# Substitutions in a minibinder against ribosomal protein uL24

The target is large ribosomal subunit protein uL24 from Xylella fastidiosa.

Target sequence: MASRIKKGDQVIVIAGKDKGKQGEIIRIDGHRVVVSNVNFVKRHTKPNPQRGISGGLIDREAPIHVSNIKILNPMTGKGDRVGFKILGDGCKLRIFRSTGEVIGA

Starting binder sequence: SEIEKLYEEFKKEYTKKYLKIYKDYEKKGREEAFADMVDDKLEDVLMERFPNLSWKKNLKLSEKYAKKFMKEFKKLYKKLNQ

This is the structural model for those sequences.
């Protein structure tokens, strides 16, 4: 699962409270991902003046389970699955399963 | 066949792991996502074992055996949780 989805992929949330939202994967932590603008929670954050952090209750995207998302196929505008294609030189490319197009091209 | 042998190996390797996590998927109404995860893993192992299959043939086989796995897996799950 995680090896198919990469940091920077555009995804759509297909389940849970944020269903229908679209965003970019910021981080992958095993079976969980952090998606931009998805699953905001309030966190108590300690001040860090050296980094410009004043502290307090700050909205942050929290991890969601990978089962709640699908990759967004820009050609169809719909959630899709990642598949693989092997080129003649042995290179393995990620593709959108519905169209066969290379992801991130 | 070589594909059936691979499928039997897949069942031996993954069934116990999948039994541990299936209940959470079932409770959350995410059985389709679970089946997709199985299909994705089958695609991986098919591609590793048979690197010369076209991507279309690989996807057809992974889908076929994922459906077969899910039928057998659900029967086992129900039996173990009676």
């Amino acid at each position: 699962m995680a090896s198919r989805i990469k940091k920077g992929d555009q995804v759509i949330v297909i389940a849970g409270k944020d269903k229908g939202k679209q965003g970019e994967i910021i981080r992958i932590d095993g079976h969980r991902v952090v998606v931009s603008n998805v699953n905001f929670v309030k966190r108590h954050t300690k001040p860090n003046p050296q980094r410009g952090i004043s502290g307090g209750l700050i909205d942050r995207e929290a991890p969601i389970h990978v089962s709640n998302i699908k990759i967004l196929n820009p050609m169809t505008g719909k959630g899709d699955r990642v598949g693989f294609k092997i080129l003649g030189d042995g290179c393995k490319l990620r593709i959108f399963r519905s169209t066969g197009e290379v992801i991130g091209a | 066949s070589e594909i059936e042998k691979l499928y039997e190996e897949f069942k031996k390797e993954y069934t116990k792991k999948y039994l541990k996590i299936y209940k959470d998927y079932e409770k959350k109404g995410r059985e389709e996502a679970f089946a997709d995860m199985v299909d994705d893993k089958l695609e991986d192992v098919l591609m590793e074992r048979f690197p010369n299959l076209s991507w279309k043939k690989n996807l057809k086989l992974s889908e076929k055996y994922a459906k077969k796995f899910m039928k057998e897996f659900k029967k086992l799950y129900k039996k173990l949780n009676q």

Every structure and binding effect described here is computed rather than measured.

## M37R

Q: Binder Met37, in helix 2, rests against target Met1. Would M37R be predicted to help or hurt the interaction?

A: Neither, really. Arg37 finds no lasting partner, which suggests that the Met1 contact matters little. The starting design remains the template, the best design so far, on which each mutant is built.

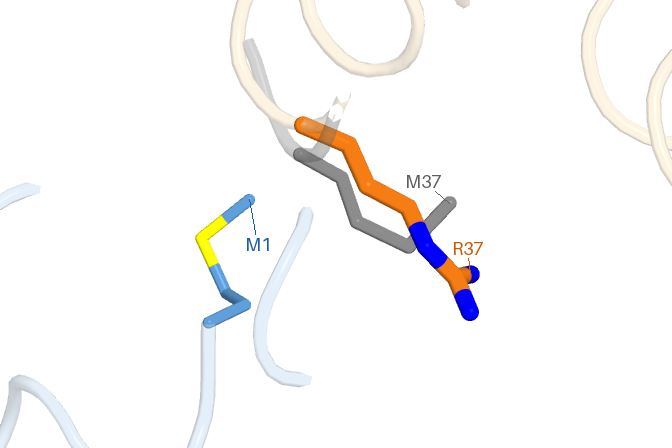
M37R is shown near target Met1, with the old side chain gray, the new one orange and target residues blue. Only one of the repeated predictions is pictured each time, with dashes for its possible hydrogen bonds; the text goes by what most predictions agree on, which may be fewer bonds.

## E32G

Q: Binder Glu32, in helix 2, only grazes target Lys70. Is E32G expected to make the binder stick better?

A: No, predicted binding stays roughly where it was. Gly32 makes no stable contact, but there seems to be little to lose. The template keeps Glu32.

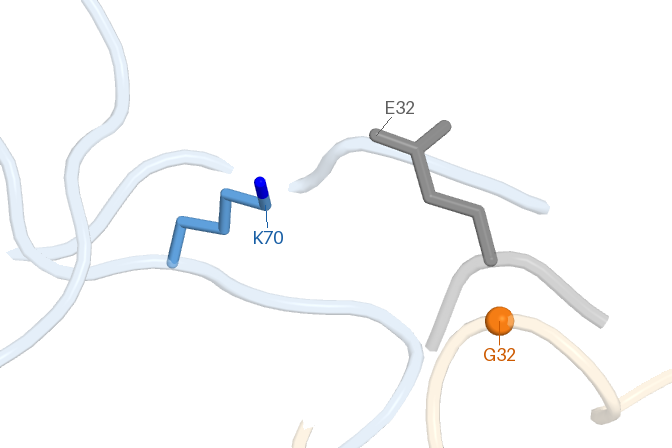
E32G is shown near target Lys70.

## R30K/L59F

Q: Binder loop residue Arg30 brushes target Ala15, Ser67 and Asn68, while Leu59, in binder helix 3, lies against target Arg97. Is R30K/L59F predicted to bind less or more avidly than the template?

A: Far more avidly, and it becomes the template. Lys30 hydrogen-bonds to target Ser67 and Asn68. Phe59 covers target Gly83, Ile95 and Arg97, with a backbone hydrogen bond to Arg97. Elsewhere, binder Asp36 gains a salt bridge to target Lys70, binder Ser62 gains a hydrogen bond to target Arg97, and binder Met37 leaves target Met1. Broader packing and new polar contacts probably both contribute, but neither substitution can be credited separately.

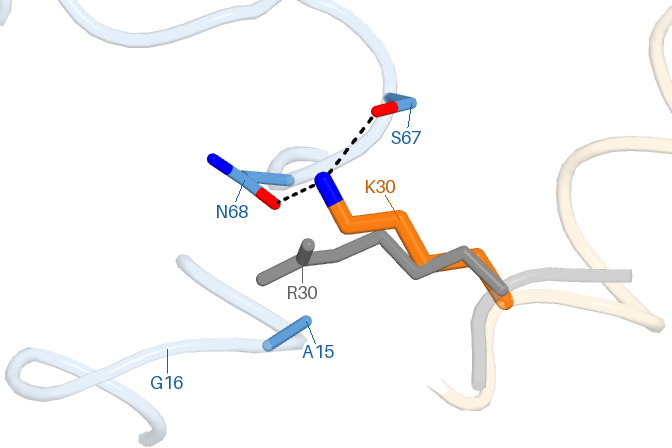
R30K is shown with target Ala15, Gly16, Ser67 and Asn68.

## K28R

Q: Binder Lys28, in helix 1, has no regular partner on the target. Would K28R help or hurt predicted binding?

A: Neither, really. Arg28 hydrogen-bonds to target Ser67, but binder Lys30 loses its bond to that serine, and binder Asp36 loses its bridge to target Lys70. The trade appears even, and the template stands.

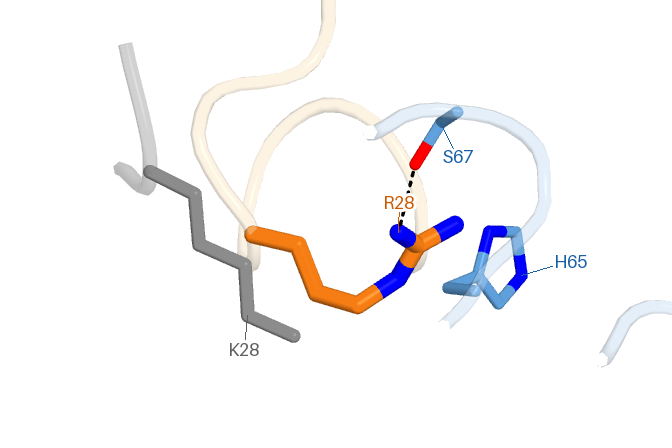
K28R is shown with target His65 and Ser67.

## M47I

Q: Binder Met47, in helix 2, sits against target Phe84, Ile86 and Lys92. Does M47I make the modelled binder stick better?

A: Yes, it improves predicted binding and joins the template. Ile47 touches target Phe84 and Ile86 and adds no partner, so the contacts alone do not explain the gain. A branched side chain, less flexible than methionine, may settle onto this hydrophobic patch at lower cost.

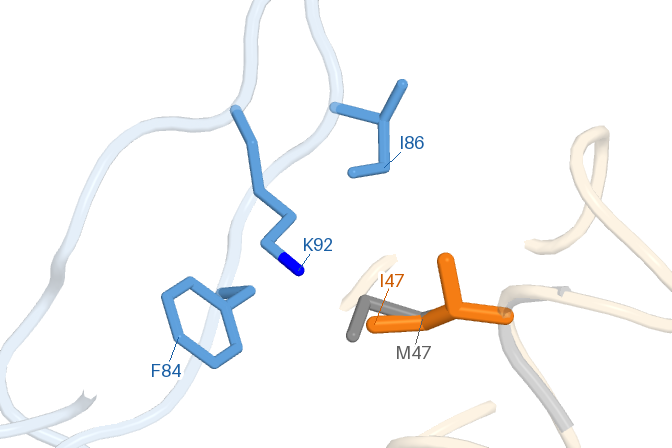
M47I is shown with target Phe84, Ile86 and Lys92.

## N58R

Q: Binder Asn58, in helix 3, makes no lasting target contact. Should we expect N58R to bind less or more avidly than the template?

A: More avidly, by prediction, and the substitution is carried forward. Arg58 hydrogen-bonds to the backbone of target Phe84. Its longer side chain probably spans a gap that asparagine cannot.

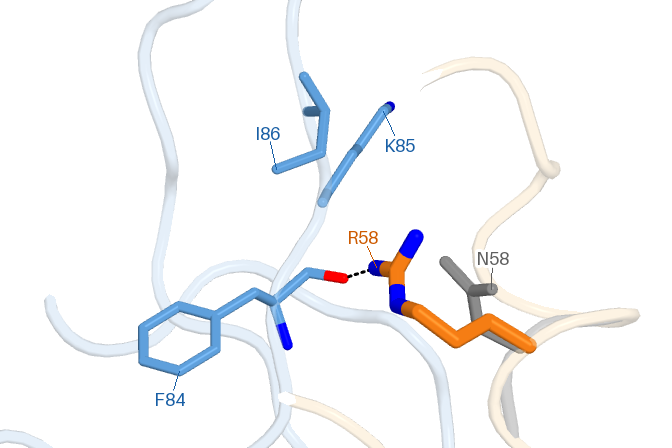
N58R is shown with target Phe84, Lys85 and Ile86.

## L53I

Q: Binder Leu53 lies in a loop and does not consistently touch the target. Would L53I help or hurt the computed interaction?

A: Neither, really. Ile53 is equally uninvolved, and exchanging similar hydrophobic residues away from the target presumably changes little. The template keeps Leu53.

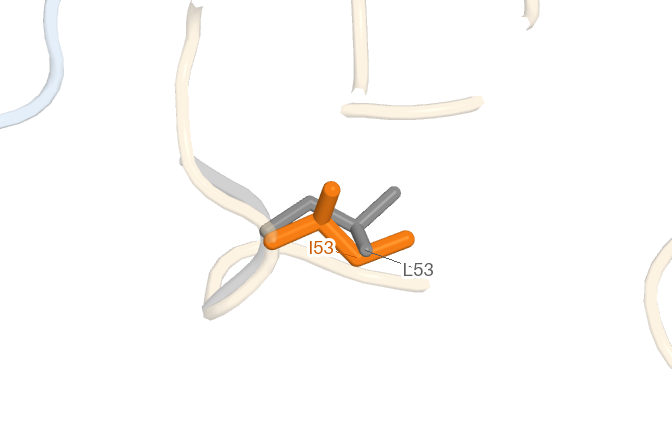
L53I is shown with no target residue close enough to draw.

## D24E

Q: Binder Asp24, in helix 1, has no stable target partner. In your view, is D24E predicted to make the binder stick better?

A: No, predicted binding stays about level. Glu24 keeps the negative charge, and its extra length apparently brings nothing within reach. The template is unchanged.

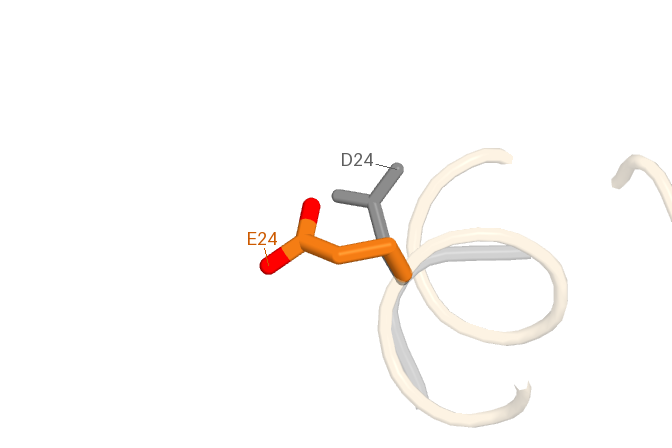
D24E is shown without target residues, none being near enough to draw.

## S62K

Q: Binder Ser62, in helix 3, hydrogen-bonds to target Arg97. Is S62K predicted to bind less or more avidly than the template?

A: Far less avidly, so Ser62 stays. The mutant cannot be placed reliably on the target, leaving its contacts unknown. A plausible cause is that a long, positive side chain replaces a small hydroxyl group beside the target's positive Arg97.

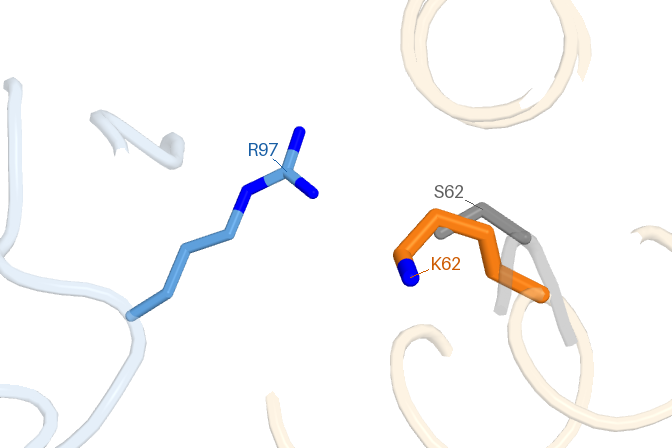
S62K is shown with target Arg97.

## M37F/D39Y

Q: In binder helix 2, Met37 now has no steady partner, while Asp39 lies against target Arg81 and forms salt bridges with Arg81 and Arg97. Would M37F/D39Y help or hurt predicted binding?

A: Hurt, greatly, and neither substitution is kept. Phe37 touches target Met1. Tyr39 rests against both target arginines and hydrogen-bonds to Arg97, but the salt bridges at this position disappear, as does the bond from binder Ser62 to Arg97. Replacing a compact acid with a neutral ring is the likely problem, although the pair does not isolate it.

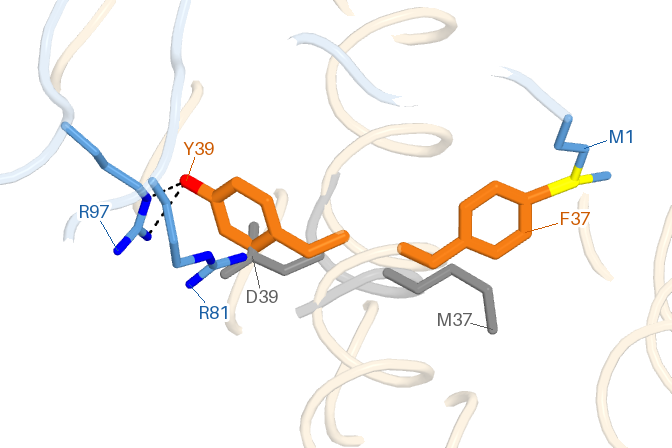
M37F/D39Y is shown with target Met1, Arg81 and Arg97.

## I47M/F59L

Q: In the current template, binder Ile47 touches target Phe84, Ile86 and Lys92, and binder Phe59 covers target Gly83, Ile95 and Arg97. Does I47M/F59L, which restores the starting residues, make the modelled binder stick better?

A: No, predicted binding is far worse, and the template stands. Met47 keeps the same partners, while Leu59 touches only target Arg97 and lacks the backbone hydrogen bond. Binder Asp40 gains a salt bridge to Arg97, which does not compensate. Reduced packing at position 59 probably adds to the cost of giving up isoleucine.

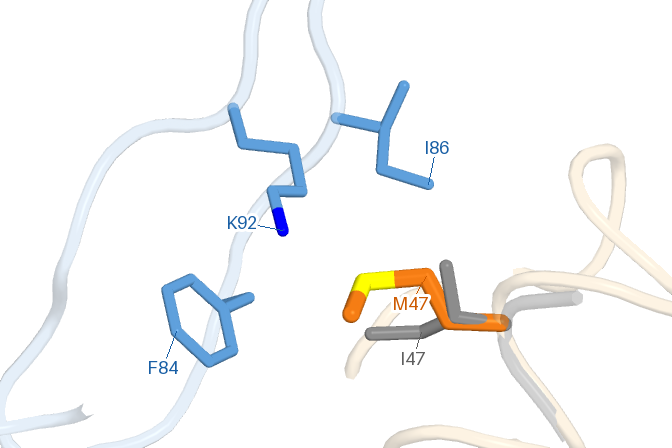
I47M is shown with target Phe84, Ile86 and Lys92.

## D40W/D44W

Q: In binder helix 2, Asp40 and Asp44 both form salt bridges with target Arg4. Asp40 also packs against Arg4, makes a backbone hydrogen bond to it and bridges to target Arg81. Is D40W/D44W expected to bind less or more avidly than the template?

A: Far less avidly, by prediction, so both aspartates stay. No trustworthy bound arrangement emerges. Bulky, neutral rings probably remove charge pairing and crowd the interface, though the share of each substitution is unknown.

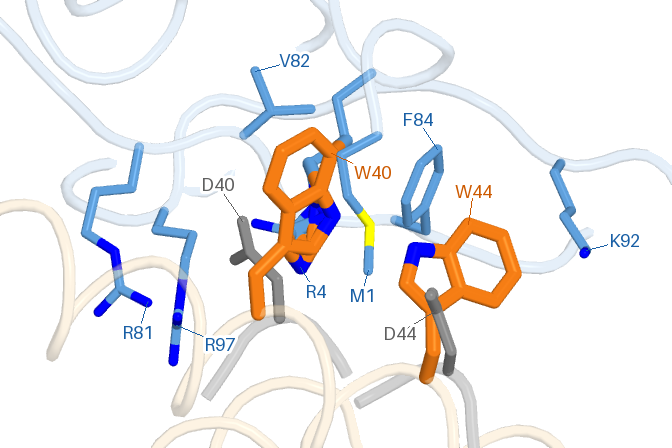
D40W/D44W is shown with target residues including Arg4, Arg81 and Arg97.

## D36Y

Q: Binder Asp36, in helix 2, forms salt bridges with target Lys70 and Arg81, and also meets Arg81 through packing and a backbone hydrogen bond. Would D36Y help or hurt the predicted interaction?

A: Hurt, and the template keeps Asp36. Tyr36 retains the packing and backbone bond without the salt bridges. Nearby, binder Glu32 loses a bridge that it now makes to target Lys70 in the template, and binder Ala33 parts from target Ser67. The large ring may be disturbing its neighbours.

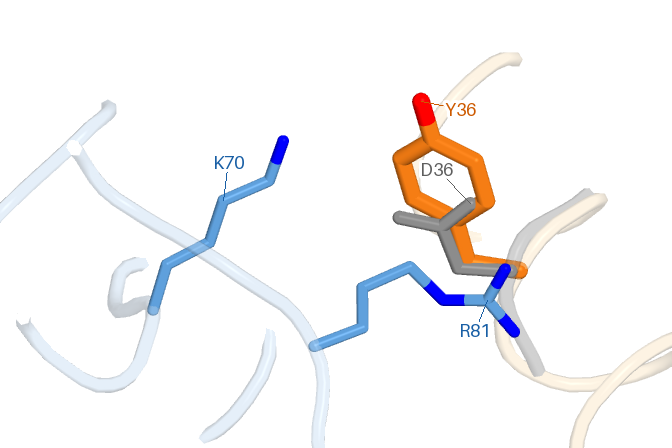
D36Y is shown with target Lys70 and Arg81.

## D44P

Q: Binder Asp44, in helix 2, pairs its charge with target Arg4. Is D44P expected to make the binder stick better?

A: No, it makes predicted binding much worse and is dropped. Pro44 only skims target Arg4. Binder Glu43 loses its salt bridge to target Arg97, and binder Ile47 loses contact with target Phe84. Proline lacks the backbone hydrogen that a helix uses for bonding, so local distortion may compound the lost charge.

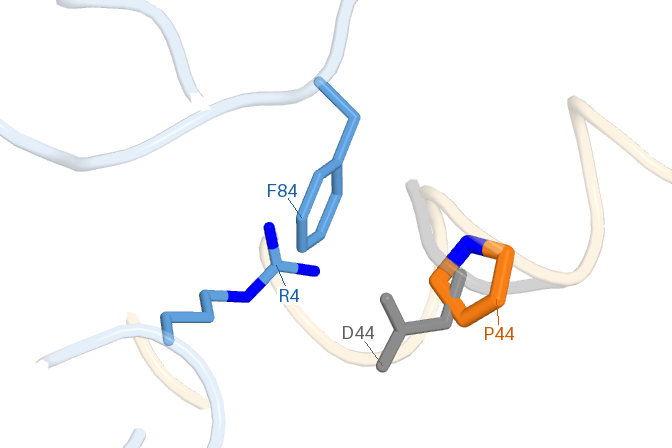
D44P is shown with target Arg4 and Phe84.

## D36N

Q: Binder Asp36 bridges to target Lys70 and Arg81, as before. Is D36N predicted to bind less or more avidly than the template?

A: About equally avidly, and the template is unchanged. Asn36 gives up the salt bridges but keeps the packing and backbone hydrogen bond with target Arg81. Charge therefore seems dispensable here, which points to size as tyrosine's problem.

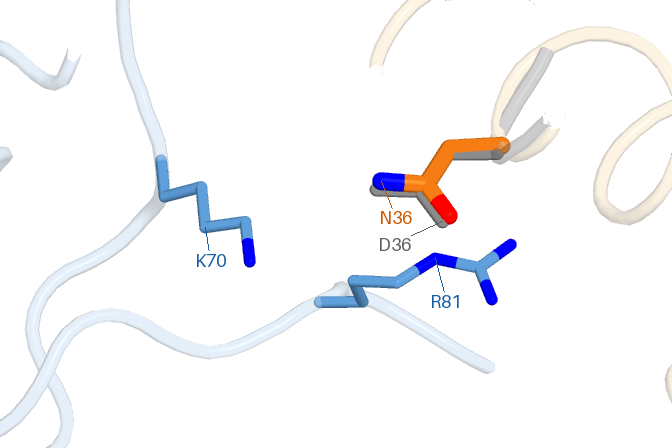
D36N is shown with target Lys70 and Arg81.

## F59G

Q: Binder Phe59, in helix 3, lies across target Gly83, Ile95 and Arg97, with a backbone hydrogen bond to Arg97. Would F59G help or hurt computed binding?

A: Hurt, so Phe59 stays. Gly59 keeps only the backbone bond. Binder Trp55 gains contact with target Thr99, while binder Glu43 loses its hydrogen bond to the backbone of target Phe84. The missing ring is the likely cause, and glycine may also loosen the helix.

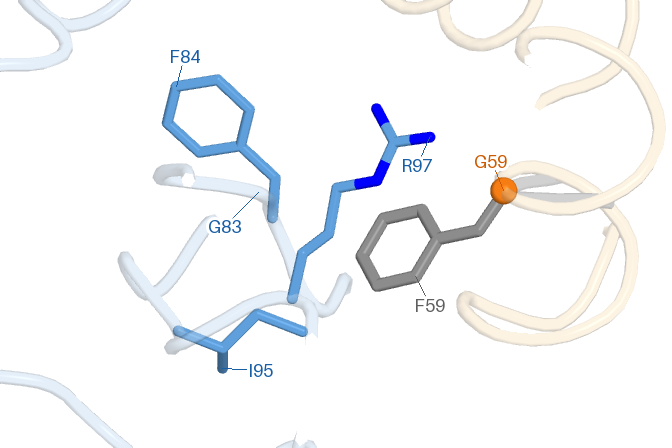
F59G is shown with target Gly83, Phe84, Ile95 and Arg97.

## K57E/F59D

Q: In binder helix 3, Lys57 has no lasting target contact, while Phe59 covers target Gly83, Ile95 and Arg97. Does K57E/F59D make the modelled binder stick better?

A: No, predicted binding is far worse, and the template stands. Glu57 finds no partner. Binder Asp59 and Asp40 gain salt bridges to target Arg97, but the ring's packing vanishes, along with binder Ser62's bond to Arg97. Charge pairing seems a poor replacement for that packing, although K57E may share the blame.

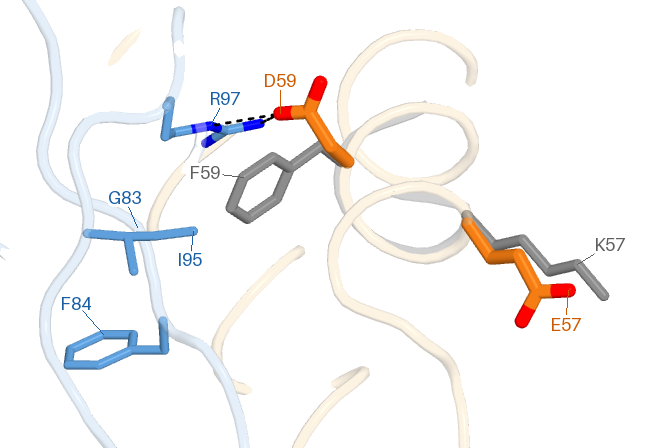
K57E/F59D is shown with target Gly83, Phe84, Ile95 and Arg97.

## R30K/M47I/N58R/L59F

The best design overall carries R30K/M47I/N58R/L59F. It is predicted to bind far better than the starting design, and its interface is modelled with confidence.

Final binder sequence: SEIEKLYEEFKKEYTKKYLKIYKDYEKKGKEEAFADMVDDKLEDVLIERFPNLSWKKRFKLSEKYAKKFMKEFKKLYKKLNQ

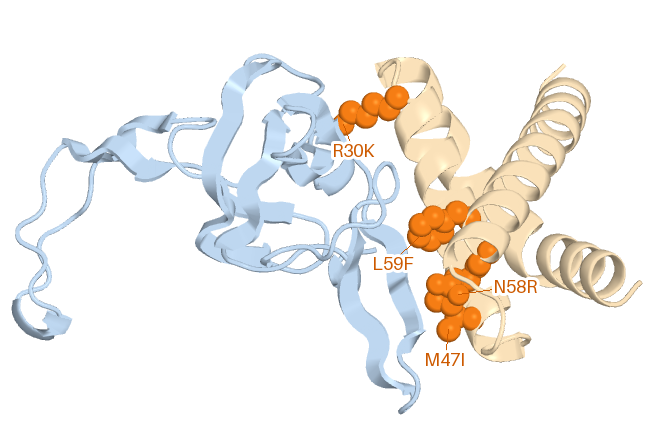
The final complex is shown with the target pale blue, the binder pale orange and side chains that differ from the start as orange spheres.

## What this target wants from a binder

The predictions favor an acidic face on binder helix 2, where Asp39, Asp40, Glu43 and Asp44 meet the target's Arg4, Arg81 and Arg97. Binder position 36 appears to need a compact side chain, with aspartate and asparagine serving about equally.

They also favor hydrophobic packing beside these charges: binder Ile47 against target Phe84 and Ile86, and binder Phe59 across target Gly83, Ile95 and Arg97. Binder Trp55 rests on target Lys85, Ile95 and Gly100, though its importance is untested. Among polar residues, they favor a long arginine at binder position 58, reaching the target's Phe84 backbone, and a small serine at 62, beside target Arg97. Binder Lys30 bonds to target Ser67 and Asn68, but its separate benefit is unknown.

The predictions argue against replacing the interface aspartates with bulky aromatics, putting proline at binder position 44 or lysine at 62, and giving up the ring at 59, even in exchange for a salt bridge.